User: The target is a PIN domain-containing protein from Spirochaetaceae: MKHNQQLEQMWLLSIGCYVPDGTVRGAVEVKNYDAKRKKNSYISGINFWEIALKYSLGTLEFNGLNPEQISEVSMEAGYHVAELDYKVFASYYKLPKKENHKDPFDRMLIWQAIQNDYTLITKDEKIEQYVPDGLKVIVGT

The starting design is an 81-residue minibinder: QNEPSESEETERLEDLLEKLFDKVSLLIAEEIAKGSSPDEIVKKVEKLFDNTMKSNDLSEKQKKPLRMMRDFMVSQIRKNQ

A model of the two together, with the target as the first chain:
């Protein structure tokens, strides 16, 4: 399953996937989580912006895949795209600042999840500090 | 001479992007409230991105992703008129 390994690498880079209806069927062992969620899981347009940035800086490698090809592999694996819309950009300034978390892609992703009532899936436990702001989050290991 | 590491370059750019996203968000919200047309909003967003790239001593490698984000934002503003 060569495509699943590539998607797993995206998750290791703290790139989140959404469950659009907020439904999470409890924590399962991390290794099996992706298989159960692919049909109902989303990758945000913000994920692809971060991928594009890191690729252009040379800090991301997917065995020669460019960001467009990574997008194609994600669709083939059954992920949907959570389209980033104008309203998320226009209201982003309302997300409270955190002193120990400043990553602009994570913050925009968090805001998109709050605005659309998505559950954010991440390996970054610092993101849990946004739960009081309305975030639904699952931290994987 | 001490050149920034890749980690320091990434951190500086992320800092810049956080501030830029905040400014772009507020700019768009203000222009919508004023009743500005999509074209008027686009012009101001483009200027904000372009000025940011000019005034922060960025390499072309660093500017390329900012241009991509600018162009994406412009397309979203025009799509959602």

Where do they meet?

Expert: Binder helices 1 and 3 lie across a largely helical site. It includes the target's aromatic W49, Y86, F89, Y92, Y93 and F105, nonpolar L53, L57, P104 and M108, and charged K54, K97 and D103. All structures and outcomes here are computed predictions, with no binding measured. Each variant is compared with the baseline, the best design up to that point.

User: What does S25->L do? This serine in binder helix 1 hydrogen-bonds to the target backbone at F89, A90, Y92 and Y93, and rests against both tyrosines.

Expert: The modelled interaction gets much weaker. Leucine packs against the target's F89, Y92 and M108, but the hydrogen bonds vanish and the binder shifts. Nonpolar contact apparently cannot replace them.

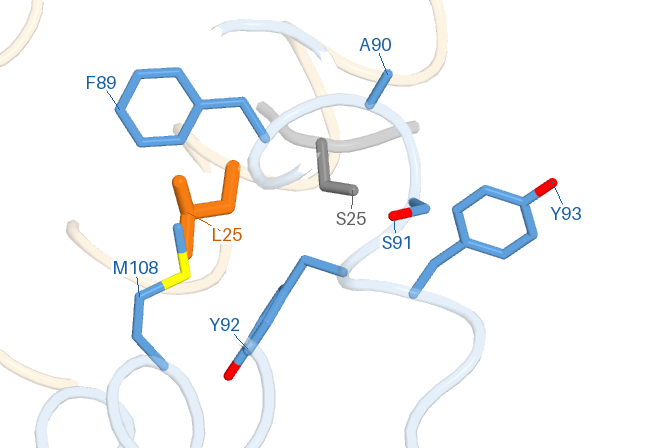
S25->L near target F89, Y92 and M108, with the old side chain gray, the new one orange and target residues blue. Dashes in these pictures mark polar contacts in a single prediction; the text goes by what most predictions agree on, which may be fewer bonds.

User: And S25->V, putting a shorter side chain against that same backbone?

Expert: It ranks far lower, and the binder has no reliable predicted placement. Valine is branched and lacks a hydroxyl, so it probably crowds the backbone without bonding to it.

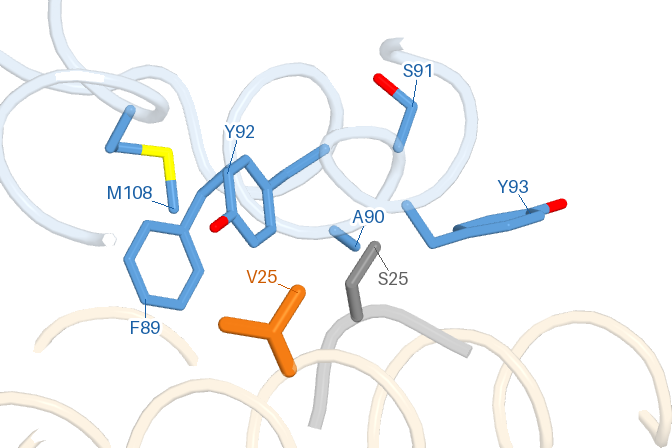
S25->V beside target F89 through Y93 and M108.

User: The binder's neighboring L26 leans on target Y93. What about L26->D?

Expert: That variant falls far below the baseline. Aspartate hardly reaches Y93, and the salt bridge from binder K79 to target E83 is also lost. A short, charged group is probably a poor cover for an aromatic ring.

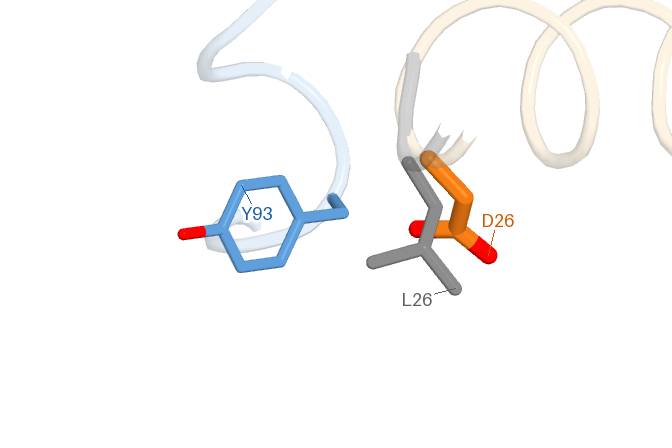
L26->D beside target Y93.

User: How does S25->R fare, with a long hydrogen-bond donor replacing the backbone-bound serine?

Expert: The modelled interaction is much weaker, and no dependable pose emerges. Arginine's donors likely sit too far out to use the space serine occupies.

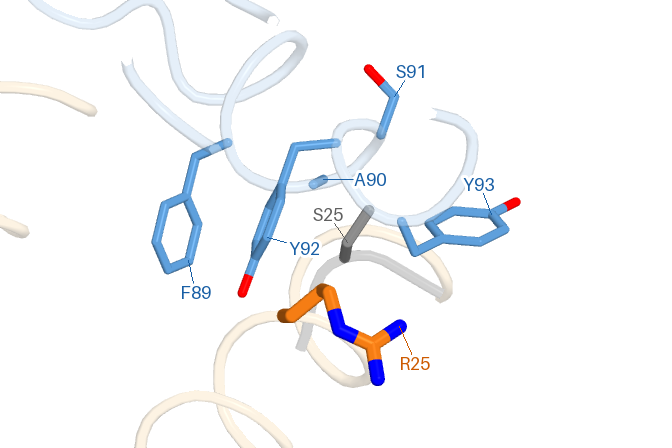
S25->R beside target F89 through Y93.

User: L13, in binder helix 1, packs against target L53 and L57. What happens with L13->E?

Expert: It ranks lower. Glutamate makes no consistent contact with the target, which suggests that this leucine pair needs a nonpolar partner.

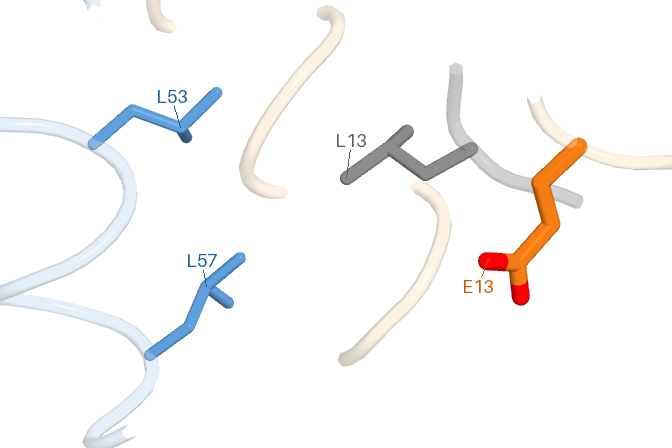
L13->E near target L53 and L57.

User: In binder helix 3, F72 touches target W49, L84 and F89. What does F72->L give?

Expert: A weaker modelled interaction. Leucine keeps only L84, and binder M69 loses target F105. The larger ring seems to help span this aromatic patch.

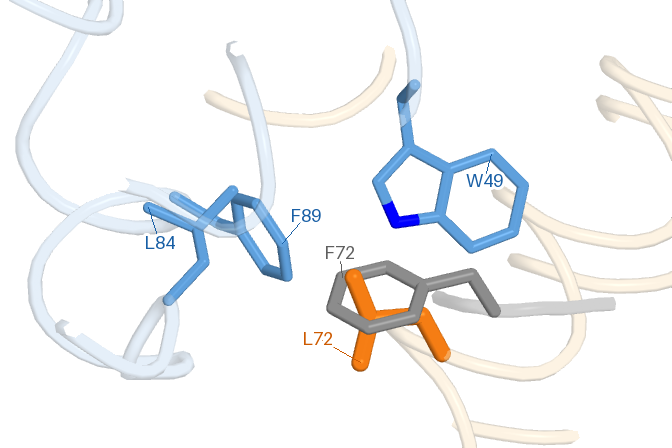
F72->L among target W49, L84 and F89.

User: One turn along, binder Q76 only grazes target L84, D85 and Y86. What about Q76->Y?

Expert: The variant ranks lower. Tyrosine packs against the target's W49 and L84, but binder E14 and L17 lose target P104, and M69 loses F105. Its bulk may disturb how both helices sit.

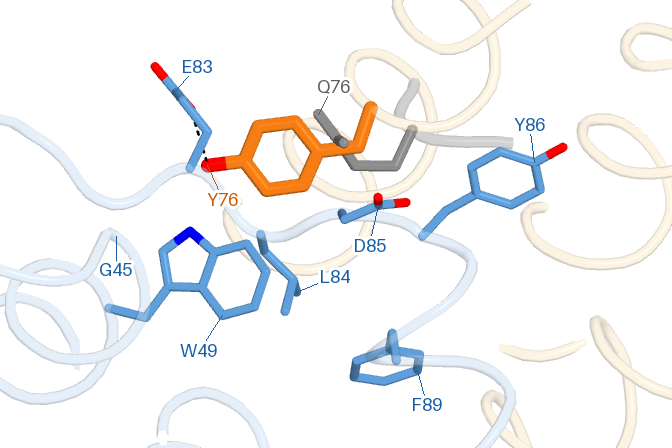
Q76->Y near target W49, L84, D85 and Y86.

User: F21, in binder helix 1, nestles against target Y92, P104 and M108. How does F21->Y compare?

Expert: The modelled interaction gets weaker. The ring keeps all those partners, though binder M69 loses target F105. Burying the added hydroxyl may be costly, but the contacts do not settle the cause.

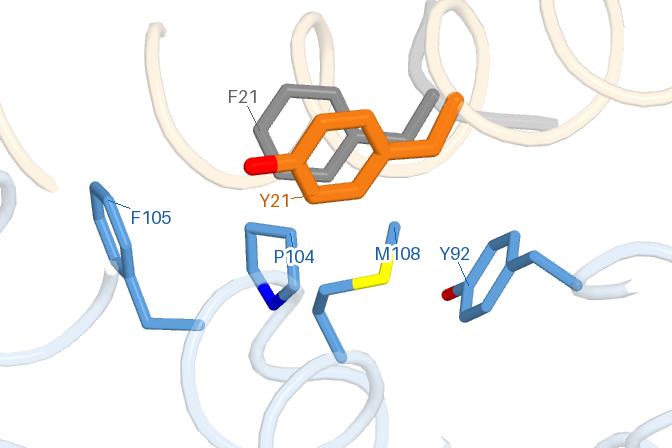
F21->Y among target Y92, P104, F105 and M108.

User: What about S25->Y, which offers the target backbone a different hydroxyl?

Expert: It ranks far lower, with no trustworthy pose. Tyrosine carries its hydroxyl beyond a bulky ring. Together with leucine, valine and arginine, this suggests the position needs both small size and a hydrogen-bonding group close to the helix.

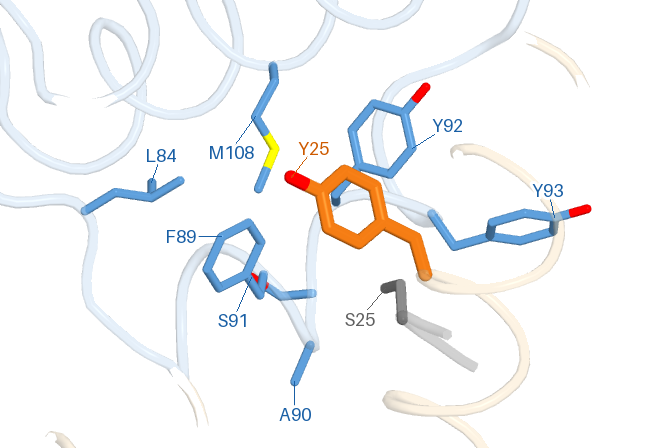
S25->Y near target F89 through Y93, L84 and M108.

User: I28, in binder helix 1, contacts target Y86 and A90. What comes of I28->F?

Expert: This one ranks lower. The ring keeps A90 and trades Y86 for F89, while binder F72 loses target L84. It may be too large to fit without displacing its neighbors.

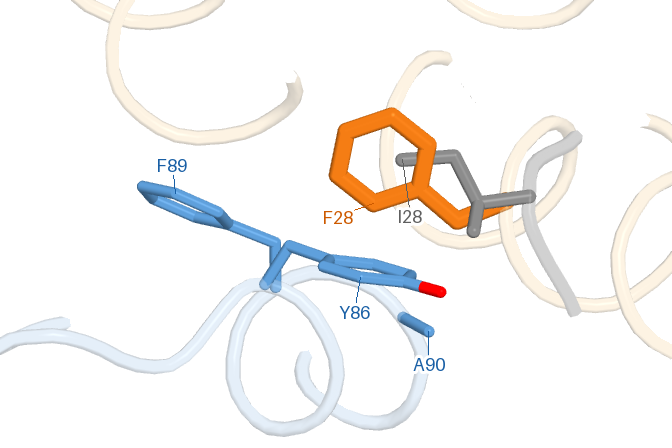
I28->F near target Y86, F89 and A90.

User: And Q76->S, replacing the glutamine that skims target L84, D85 and Y86?

Expert: The modelled interaction gets stronger, and this variant becomes the baseline. Serine hydrogen-bonds to the target backbone at L84 and Y86. Its short side chain probably places a hydroxyl where neither glutamine nor tyrosine can bond as well.

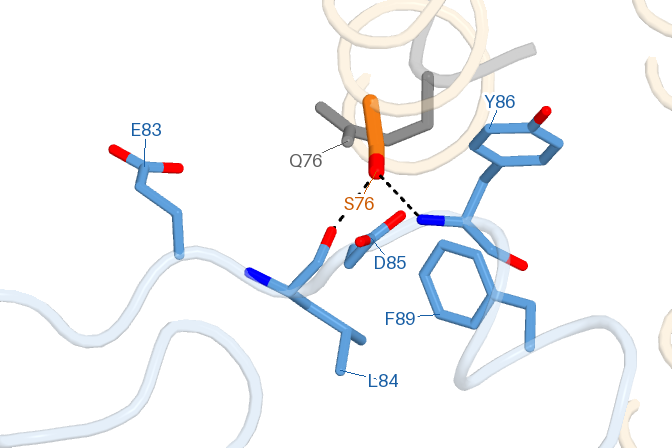
Q76->S beside target L84, D85 and Y86.

User: With S76 in place, what does I77->M do? That binder isoleucine sits against target Y86.

Expert: It ranks below the new baseline. Methionine still touches Y86, while distant binder L13 loses target L53. Greater flexibility might be the cost, though the local contacts offer no clear explanation.

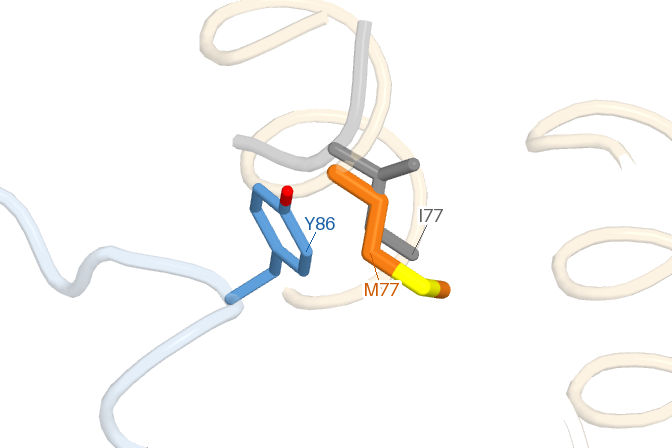
I77->M beside target Y86.

User: M73, also in binder helix 3, meets target F89. What about M73->F?

Expert: The modelled interaction becomes much weaker. Phenylalanine keeps F89, but contacts change widely: binder D22 gains a hydrogen bond to target Y92, while L13 and L17 lose target L53 and F105, respectively. The rigid ring may push the helices out of their preferred fit.

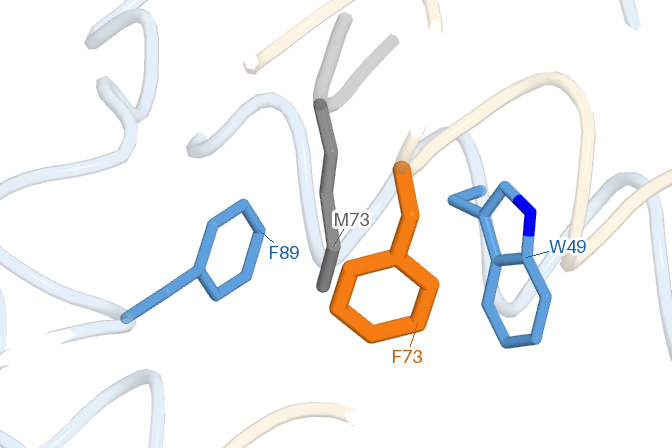
M73->F near target W49 and F89.

User: Q62, early in binder helix 3, just brushes target L57. How does Q62->F do?

Expert: The ranking is essentially unchanged, so Q62 stays. The ring does pack against L57, but perhaps remains too exposed at this edge to add much.

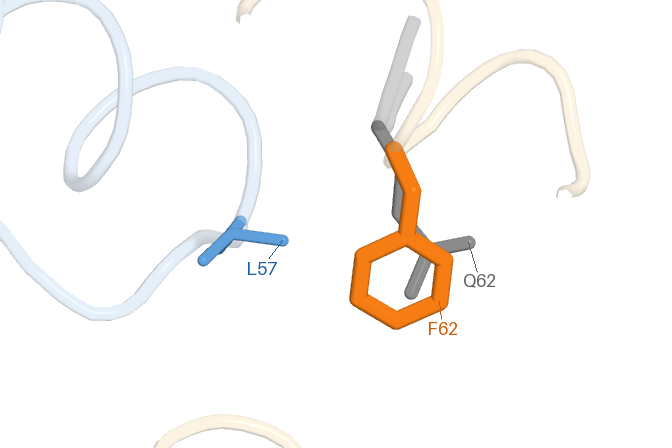
Q62->F beside target L57.

User: In the baseline, E6 at the start of binder helix 1 touches target T59. What about E6->H?

Expert: It ranks about level and is not kept. Histidine only grazes target L57, and binder I28 loses target Y86. The glutamate's peripheral contact seems to matter little.

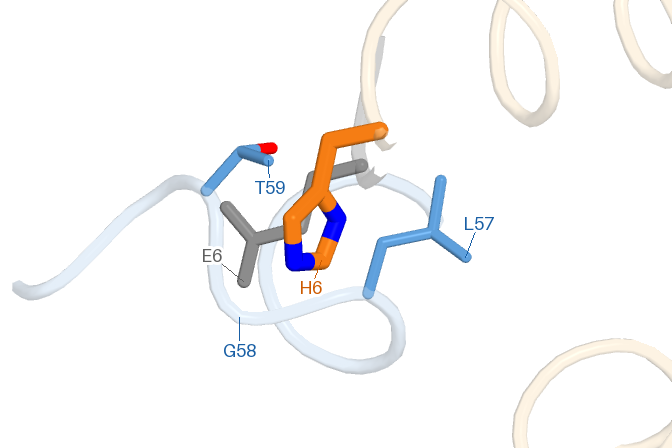
E6->H near target L57, G58 and T59.

User: A29, in binder helix 1, now lightly touches target A90 and Y93. What follows from A29->L?

Expert: A large drop in rank. Leucine packs against Y93, but binder F21 loses a contact with target W49. One turn from S25, the extra bulk may keep the helix from lying close.

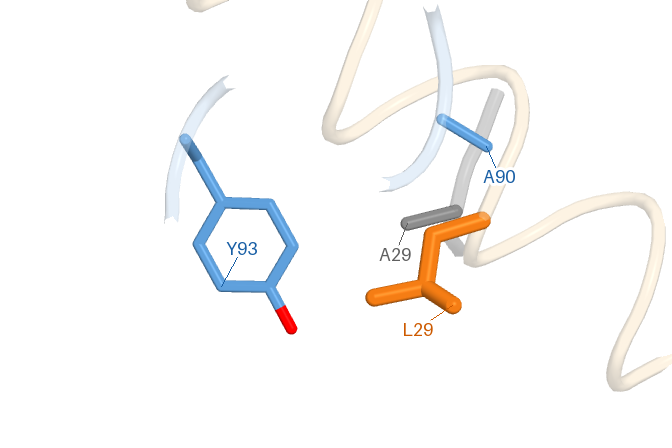
A29->L near target A90 and Y93.

User: T10, in binder helix 1, makes only faint contact with target L57 and T59. What does T10->E do?

Expert: The modelled interaction gets stronger, and E10 joins S76 in the baseline. Glutamate forms a salt bridge with target K54, hydrogen-bonds to T59 and packs against K54 and L57. Binder E18 also gains target K102. Length and charge probably both help, bringing the carboxylate to polar partners beyond threonine's reach.

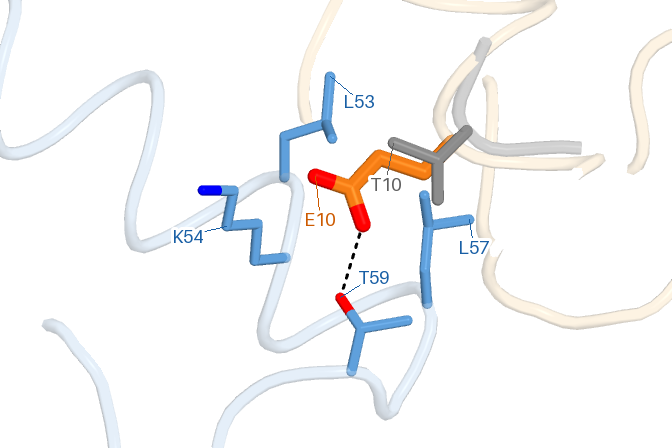
T10->E near target L53, K54, L57 and T59.

User: K79, in binder helix 3, has no consistent target contact in this baseline. What about K79->R?

Expert: There is no appreciable change in rank, so K79 stays. Arginine forms a salt bridge with target E83, but water may compete with that pairing and leave little net gain.

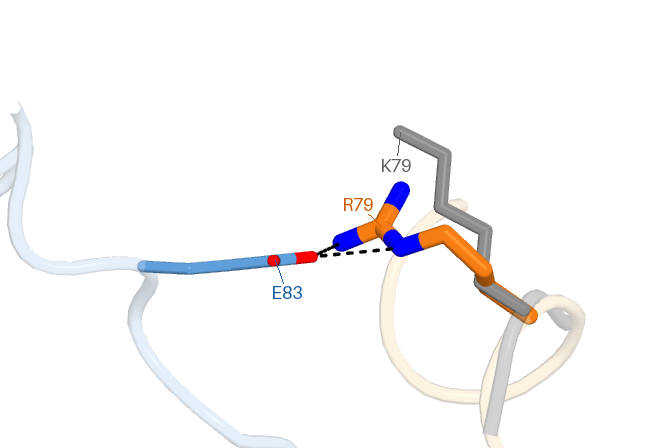
K79->R beside target E83.

User: Which design comes out best overall?

Expert: The one carrying Q76->S and T10->E, which ranks far higher than the start and has a confidently predicted interface: QNEPSESEEEERLEDLLEKLFDKVSLLIAEEIAKGSSPDEIVKKVEKLFDNTMKSNDLSEKQKKPLRMMRDFMVSSIRKNQ

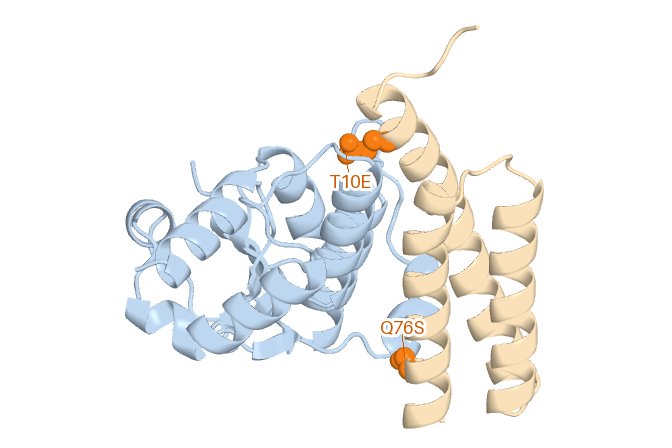
The final complex, with the target pale blue, the binder pale orange and the substituted side chains as orange spheres.

User: So what does this target want from a binder?

Expert: The predictions favor a nonpolar core with precisely placed polar anchors. Serines at binder positions 25 and 76 bond to the target backbone, around F89 to Y93 and at L84 and Y86. A glutamate at binder position 10 reaches target K54 and T59.

For the core, they favor leucine at 13 against target L53 and L57, and at 26 against Y93. Phenylalanine suits 21, facing target Y92, P104 and M108, and 72, facing W49 and L84. Isoleucines at 28 and 77 cover target Y86, methionine at 73 meets F89, and alanine at 29 lies close to Y93.

They disfavor acidic residues at binder positions 13 and 26, and extra bulk at 25, 28, 29, 73 and 76. Even the conservative substitutions F21->Y, F72->L and I77->M rank lower. New edge contacts from 62 or 79 bring no clear predicted gain, so an added contact alone is a poor guide to a better design.